# Nanobody changes against an HMG box domain-containing protein

The target was an HMG box domain-containing protein from Chromadorea.

Target sequence: MSKESKSKIVSKTITKRTTNKKKKDPNAPKKALSAYFLWLNDNRSSIKQPGMGVAEVAKAAGTIWRGMGAEDKAKWEKMAEDDKKRYATELENYKKSKGEEEDNGDDN

Starting nanobody, numbered sequentially along the chain: QVQLQESGGGLVQPGGSLRLSCAASGTTVSNNPWGWYRQAPGKERELVASILFKGNTFYAESVEGRFTISRDNVKNTLYLQMNSLKPEDTAMYYCRDIITESWGQGTQVTVSS

Modelled complex:
């Protein structure tokens, strides 16, 4: 067991929250979504009722999802698998464009 | 205290119909999302149908087109109309208030020739 990893300074302490955070590149591809989040995005407005906070909506959504059988989740699992493929392709293209894009500046 | 009492189960021939009821007290069926679940012997309890607060419904593919979830706000009762019943629908059926996660005692549905 390495003692050095325990003693290293962890730079993610957010006391001031003004450290040099990496600028989000608007050309970077959006990360793949899970089957649950794909389903939730399509169903959140139907699950939310007046007066529910974010935590209650999340609890209700999770309870419904966990009760769904494998057959009912299959559409969303396929969409998630397709989204993983979309992300992998876009990430590869982004890495190529990043090597060629440096003299064009950013997209402001 | 939340109490849920299912009823309406029984023995029925394939192709038959049953209507399950869930009488609720200590909670309301009108504003919460509600579900019907079932558990066959040796299987996990699974969601069969749900009704959300806007009245939209969600069904397991195995029952789509055959089962209808509904509620009566005056009687504070949740229903599951089950038509064209098949032997694979044989299970203990439970209603559930999804917000409080309360369960009823269950009602047995047996579909046998």
């Amino acid at each position: 067991m390495s003692k050095e990893s325990k003693s290293k300074i962890v730079s993610k302490t957010i006391t001031k929250r003004t450290t040099n955070k990496k600028k989000k590149d608007p050309n970077a591809p959006k990360k793949a979504l899970s089957a649950y989040f794909l389903w939730l995005n399509d169903n959140r407005s139907s699950i939310k009722q007046p007066g529910m906070g974010v935590a209650e909506v999340a609890k209700a959504a999770g309870t419904i999802w966990r009760g769904m059988g494998a057959e009912d989740k299959a559409k969303w699992e396929k969409m998630a698998e397709d989204d993983k493929k979309r992300y992998a392709t876009e990430l590869e293209n982004y890495k190529k464009s990043k090597g060629e894009e440096e003299d064009n500046g950013d997209d402001n | 205290q939340v109490q849920l009492q299912e009823s309406g189960g029984g023995l029925v021939q394939p192709g038959g119909s049953l209507r399950l009821s869930c009488a609720a007290s200590g909670t309301t069926v009108s504003n919460n999302p509600w579900g019907w679940y079932r558990q066959a012997p040796g299987k996990e309890r699974e969601l069969v149908a749900s009704i959300l607060f806007k009245g939209n419904t969600f069904y397991a593919e195995s029952v789509e087109g055959r089962f209808t979830i509904s509620r009566d706000n005056v009687k504070n009762t949740l229903y599951l109309q089950m038509n064209s019943l098949k032997p694979e629908d044989t299970a203990m059926y439970y209603c559930r208030d999804i917000i409080t996660e309360s369960w009823g005692q269950g009602t047995q549905v047996t579909v046998s020739s």

All structures and effects on binding were computed rather than measured, with each outcome reflecting how a structure prediction model scored the interface.

## Phe53 to Tyr and Asn56 to Ser

Changing Phe53 to Tyr and Asn56 to Ser, both in the binder's CDR2, gave a design superior to the start by the score. Phe53 had rested against target Gln49, and Tyr53 kept that contact while also reaching Pro50. Ser56, like the asparagine, only grazed target Ser46. Elsewhere, binder Asn31 gained a backbone hydrogen bond to target Gln49. This trial did not separate the two changes, and both were carried forward.

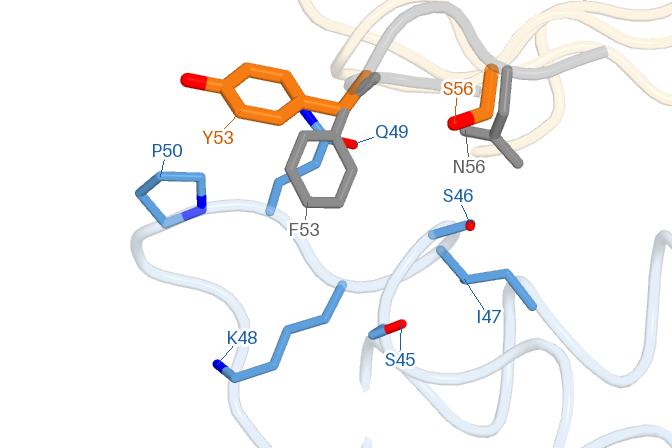
Phe53 to Tyr and Asn56 to Ser, with old side chains in gray, new ones in orange and target residues Ser45 through Pro50 in blue. Throughout, dashed lines are the polar contacts of just the one model drawn; the text follows the consensus of the predictions, so the two can differ.

## Leu52 to Lys

Leu52 to Lys in CDR2 scored far below the best design so far. The leucine had lain against target Ser46 and Ile47, whereas the lysine variant could not be placed reliably. Putting a charge beside the nonpolar Ile47 probably spoiled a hydrophobic contact.

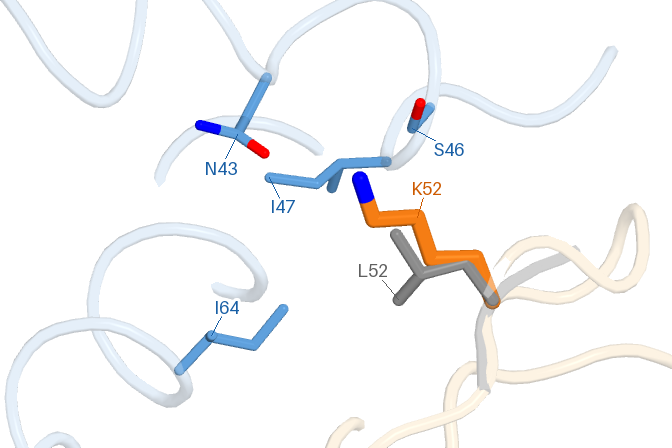
Leu52 to Lys, overlaid on the earlier pose, with target Asn43, Ser46, Ile47 and Ile64.

## Ser56 to Leu

By the score, Ser56 to Leu in CDR2 was inferior. The serine's light touch on target Ser46 became fuller packing, so more contact did not mean a better design. A small polar side chain may be a better neighbour for the target's hydroxyl group.

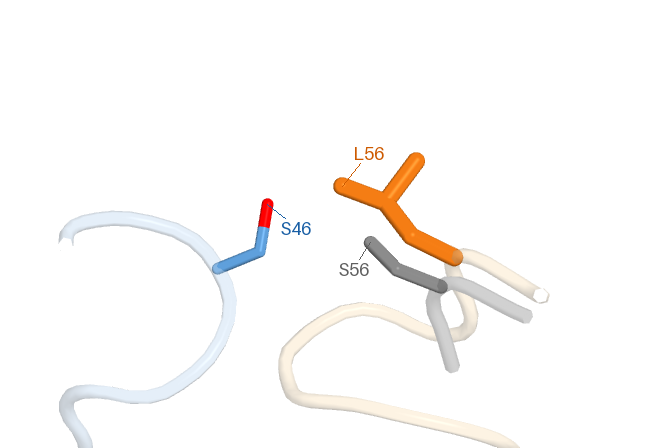
Ser56 to Leu beside target Ser46.

## Leu52 to Tyr and Tyr53 to Leu

Swapping two CDR2 neighbours, Leu52 to Tyr and Tyr53 to Leu, produced an inferior score. Tyr52 kept the contacts with target Ser46 and Ile47 and added Ile64, while Leu53 held on to target Gln49 but lost Pro50. Aromatic rings often stack well on proline, so that loss may have mattered, although the extra bulk at position 52 could also have been responsible.

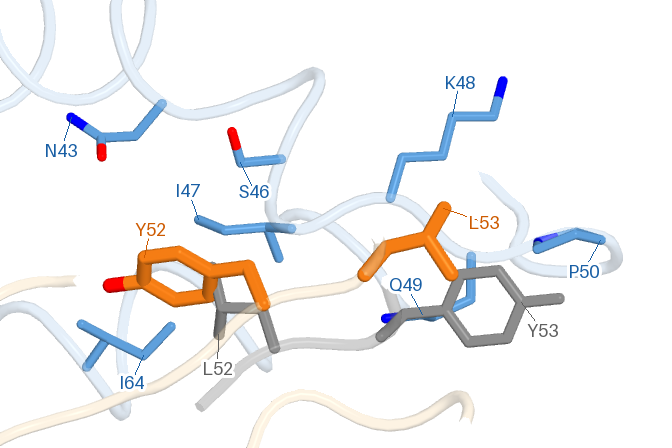
Leu52 to Tyr and Tyr53 to Leu with target Ser46, Ile47, Gln49, Pro50 and Ile64.

## Asn32 to Phe and Phe58 to Pro

With Asn32 to Phe in CDR1 and Phe58 to Pro in CDR2, the design was far inferior by the score. Asn32 had only brushed target Gln49, and Phe58 had no consistent partner in the best design so far, yet the variant had no dependable placement. Those sparse contacts did not explain the result. Proline may have distorted the binder's backbone, or the new ring may have fitted poorly.

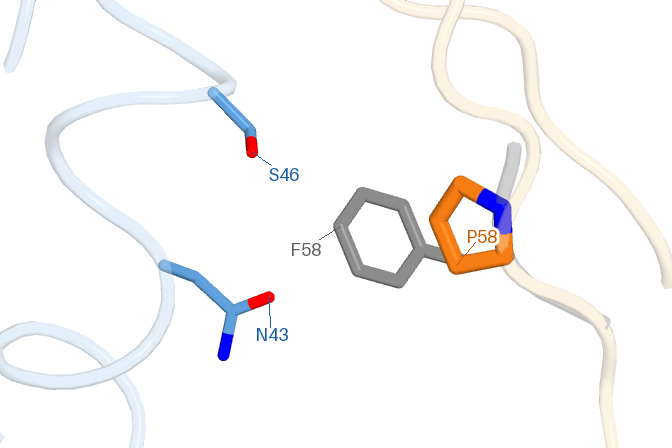
Phe58 to Pro, overlaid on the earlier pose, near target Asn43 and Ser46.

## Ile98 to Tyr

The score rated Ile98 to Tyr in CDR3 far inferior. Ile98 had nestled against Ala60, Thr63 and Ile64 on one face of a target helix, and with tyrosine the binder's position became uncertain. This mostly nonpolar patch seemed to suit a compact aliphatic group better than a long ring with a polar tip.

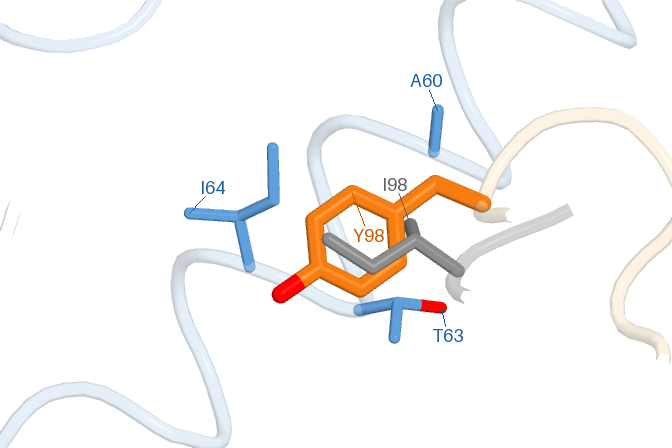
Ile98 to Tyr with target Ala60, Thr63 and Ile64.

## Asn32 to Arg

Asn32 to Arg in CDR1 proved inferior by the score. Arginine made the same marginal contact with target Gln49 as asparagine, while neighbouring binder Asn31 lost its backbone hydrogen bond to that residue. The long, charged side chain may have shifted the loop without offering anything in return.

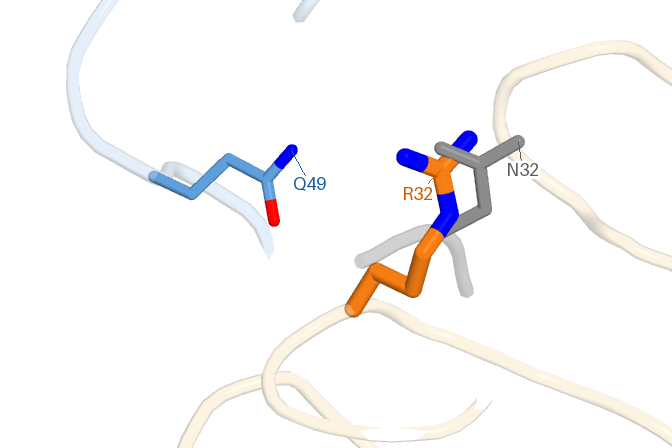
Asn32 to Arg beside target Gln49.

## Ile98 to Gly

Changing Ile98 to Gly in CDR3 led to a far inferior score. Glycine removed the side chain that had covered target Ala60, Thr63 and Ile64, and no trustworthy arrangement of the complex emerged. Together with the tyrosine trial, this suggested a need for a medium-sized hydrophobic residue, though glycine may also have loosened the loop.

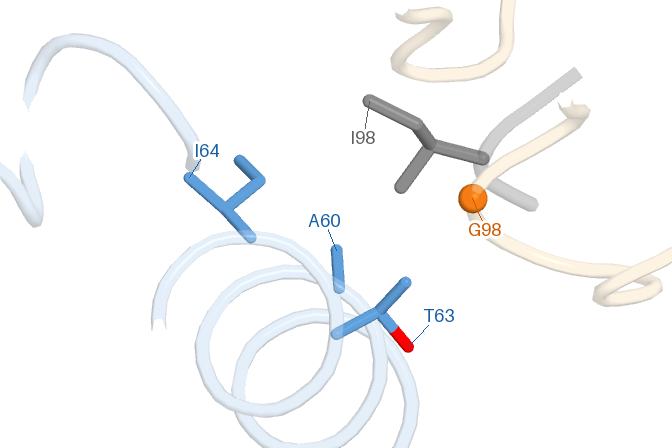
Ile98 to Gly facing target Ala60, Thr63 and Ile64.

## Glu101 to Leu

The CDR3 change Glu101 to Leu was far inferior by the score. Glutamate had formed a hydrogen bond to target Thr63, which a leucine side chain cannot do, and the variant's docking was unresolved. With target Lys59 and Arg66 nearby, losing the negative charge may have mattered as well.

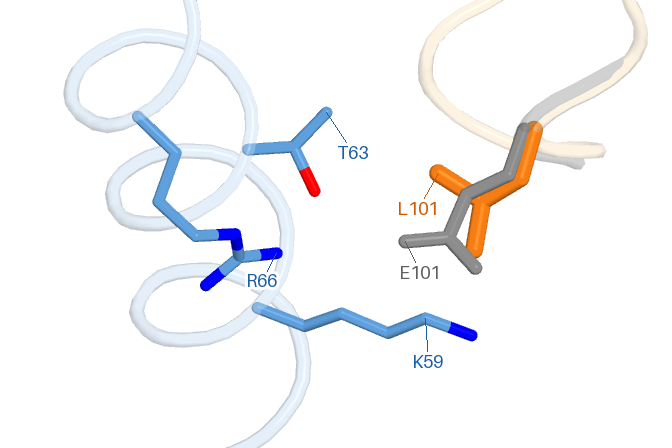
Glu101 to Leu, overlaid on the earlier pose, with target Lys59, Thr63 and Arg66.

## Ser56 to Asp and Glu101 to Gly

Pairing Ser56 to Asp in CDR2 with Glu101 to Gly in CDR3 left the design far inferior by the score. Ser56 had scarcely met target Ser46, Glu101 had bonded to target Thr63, and the new contacts could not be read with confidence. Losing the glutamate was a plausible cause given the leucine trial, but the aspartate's share remained unknown.

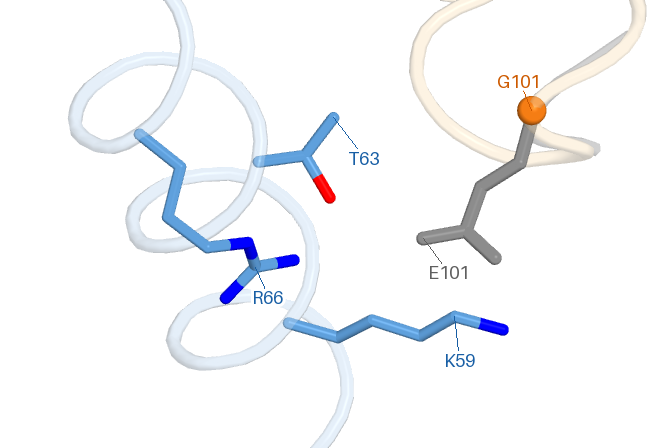
Glu101 to Gly, overlaid on the earlier pose, near target Lys59, Thr63 and Arg66.

## Pro33 to Tyr

Pro33 to Tyr in CDR1 came out inferior by the score. Proline had made only a glancing contact with target Gln49, and the tyrosine variant lacked a reliable placement. The large ring may have been too bulky for the available space.

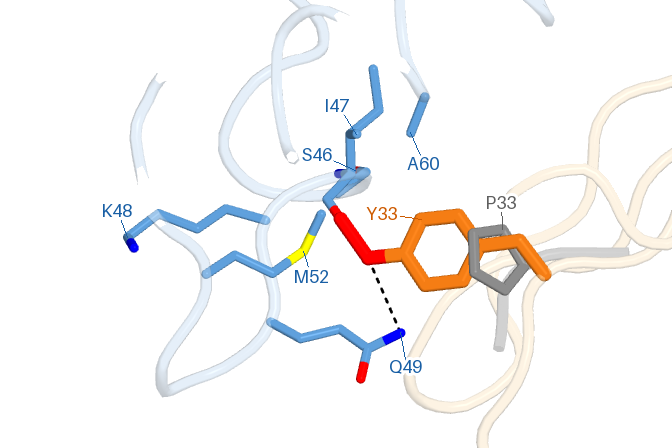
Pro33 to Tyr with target Ile47, Gln49, Met52 and Ala60.

## Asn31 to Leu and Leu52 to Ala

Asn31 to Leu in CDR1 and Leu52 to Ala in CDR2 together earned a far inferior score. Asn31 had made a backbone hydrogen bond to target Gln49, and Leu52 had covered target Ser46 and Ile47. Afterwards the binding geometry was uncertain. Alanine was perhaps too short to replace the leucine's packing, although neither change was tested alone.

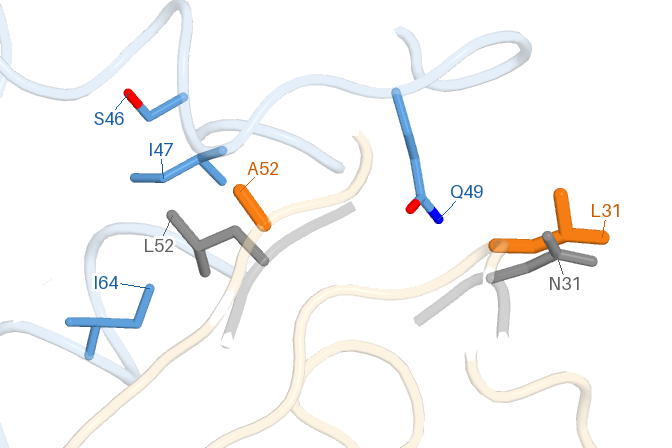
Asn31 to Leu and Leu52 to Ala with target Ser46, Ile47, Gln49 and Ile64.

## Phe58 to His and Arg96 to Thr

The design carrying Phe58 to His in CDR2 and Arg96 to Thr in CDR3 was far inferior by the score. Phe58 had lacked a stable target contact and Arg96 had just skimmed target Thr63, but the variant could not be positioned with confidence. The contacts offered little explanation, and either residue may have supported the binder's own loops.

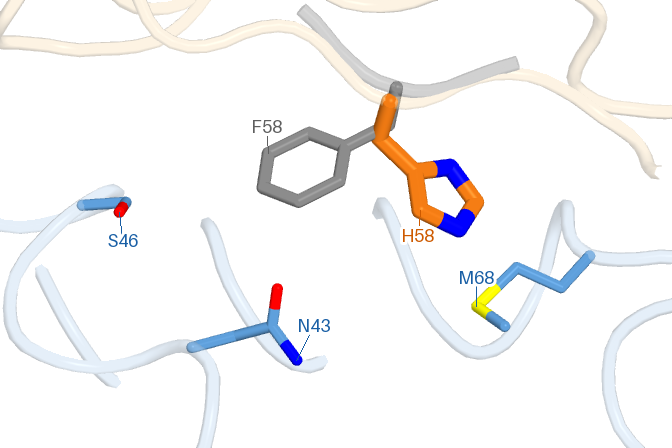
Phe58 to His near target Asn43, Ser46 and Met68.

## Ile99 to Met

Judged by the score, Ile99 to Met in CDR3 was inferior. Isoleucine had lightly touched target Met52, Lys59 and Ala60, while methionine pressed more fully against target Met52, Glu56 and Ala60. However, binder Glu101 lost its hydrogen bond to target Thr63, suggesting that the longer side chain altered how CDR3 sat on the helix.

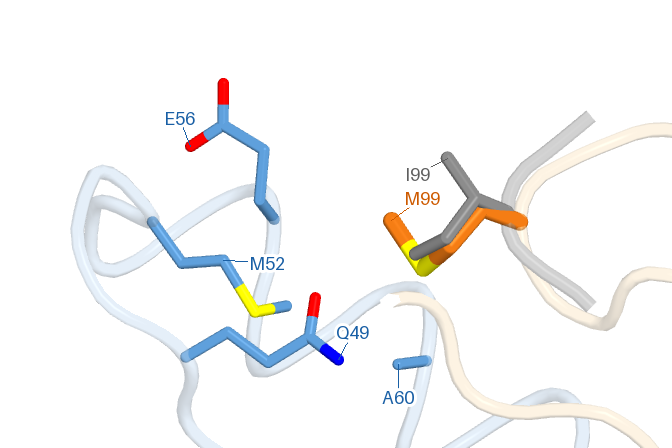
Ile99 to Met with target Gln49, Met52, Glu56 and Ala60.

## Asn31 to Val and Glu101 to Ser

Combining Asn31 to Val in CDR1 with Glu101 to Ser in CDR3 resulted in a far inferior score. The old residues had formed hydrogen bonds to target Gln49 and Thr63, respectively, and the variant yielded no convincing complex. As with leucine and glycine, the missing carboxylate at position 101 was a likely factor, though the valine may have contributed.

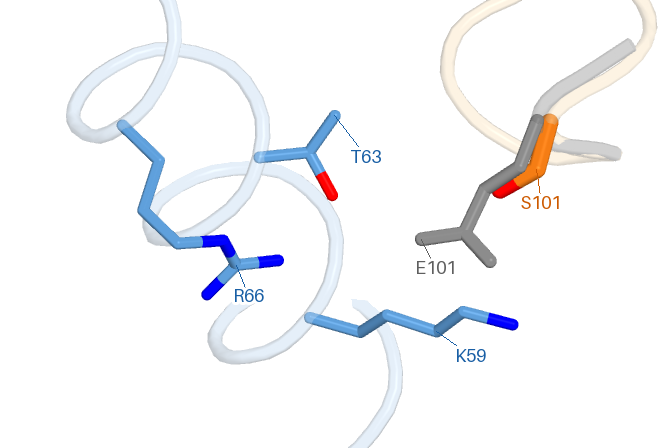
Glu101 to Ser with target Lys59, Thr63 and Arg66.

## Tyr53 to Phe and Phe58 to Ile

Tyr53 to Phe with Phe58 to Ile, both in CDR2, scored about level with the best design so far and was not kept. Phe53 stayed on target Gln49 but traded Pro50 for Met52, and Ile58 brushed target Ile64 where phenylalanine had no regular partner. Binder Ile99 gained a backbone hydrogen bond to target Lys59, while binder Asn31 lost its bond to Gln49. Gains and losses may have cancelled.

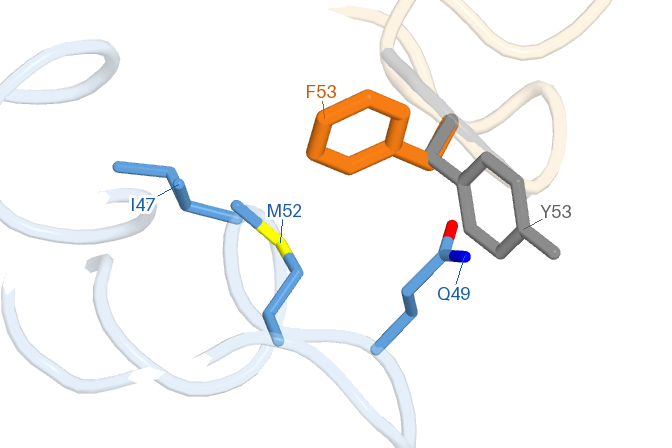
Tyr53 to Phe, with the old binder overlaid on the new pose, beside target Ile47, Gln49 and Met52.

## Phe58 to Ile

On its own, Phe58 to Ile was superior by the score and joined Tyr53 and Ser56 in the best design so far. Where the ring had made no lasting contact, isoleucine lightly touched target Trp39, Asn43 and Ile64, perhaps because its branched shape fitted this partly hydrophobic surface better. The design differed from the previous trial's only at position 53, which supported tyrosine over phenylalanine there.

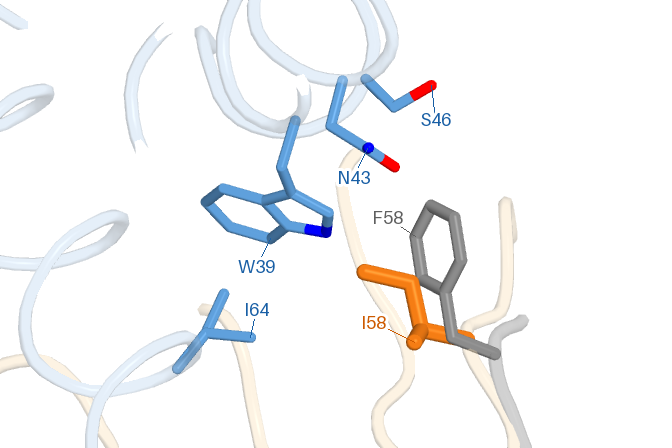
Phe58 to Ile with target Trp39, Asn43, Ser46 and Ile64.

## Asn31 to Ser and Pro33 to Val

Two CDR1 changes, Asn31 to Ser and Pro33 to Val, made the design far superior by the score, and both were kept. Pro33 had only grazed target Gln49 and Ala60, whereas Val33 settled against target Ile47 and Ile64. Ser31 hardly touched Gln49, and the backbone hydrogen bond to it passed from binder position 31 to Asn32. Binder Lys54 also gained packing against target Ser45 and a hydrogen bond to its backbone.

In exchange, binder Ile98 lost its packing on target Ile64, and binder Glu101 lost its hydrogen bond to target Thr63. Valine's fit against two isoleucines was a plausible source of the gain, but neither change was isolated.

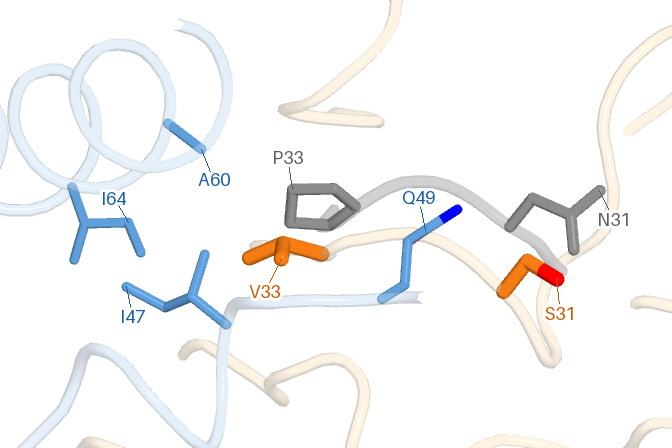
Asn31 to Ser and Pro33 to Val with target Ile47, Gln49, Ala60 and Ile64.

## The resulting design and what the target wants

The overall best design carried Asn31 to Ser, Pro33 to Val, Phe53 to Tyr, Asn56 to Ser and Phe58 to Ile. It was far superior to the start by the score, and its interface was predicted with confidence.

Final sequence: QVQLQESGGGLVQPGGSLRLSCAASGTTVSSNVWGWYRQAPGKERELVASILYKGSTIYAESVEGRFTISRDNVKNTLYLQMNSLKPEDTAMYYCRDIITESWGQGTQVTVSS

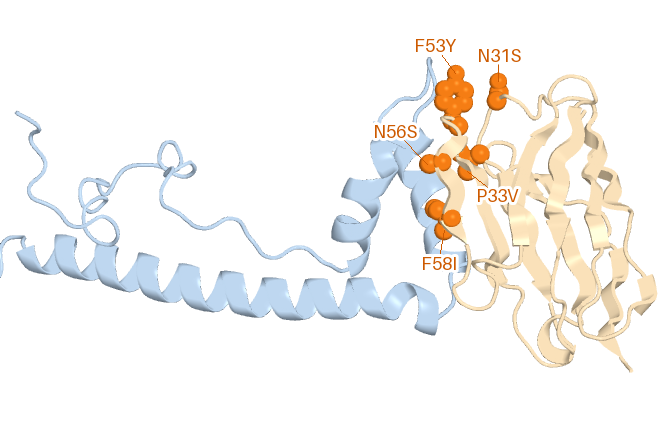
The whole final complex, with the target in pale blue, the binder in pale orange and side chains that differ from the start as orange spheres.

The predictions favored medium-sized aliphatic side chains against the target's helices: binder Val33 on Ile47 and Ile64, binder Leu52 on Ser46 and Ile47, and binder Ile98 on Ala60 and Thr63. Isoleucine was also preferred to phenylalanine at binder position 58.

Around this core, they favored binder Tyr53 along the target loop from Lys48 to Pro50. The binder's Asn32, Lys54 and Ser56 supplied hydrogen bonds to target Gln49, Ser45 and Ser46, respectively. Binder Glu101 ended in a salt bridge with target Lys59, so its charge may have mattered more than its earlier bond to Thr63. The framework residues Leu47 and Glu61 made backbone hydrogen bonds to target Gly67 and Asp72. Neither was varied, leaving untested the possible repulsion between Glu61 and target Glu71 and Asp72.

On the binder, the predictions argued against lysine at 52, arginine at 32, tyrosine at 33 or 98, glycine at 98 and every tested replacement of Glu101. They also disfavored leucine at 56 and methionine at 99, even though both added packing.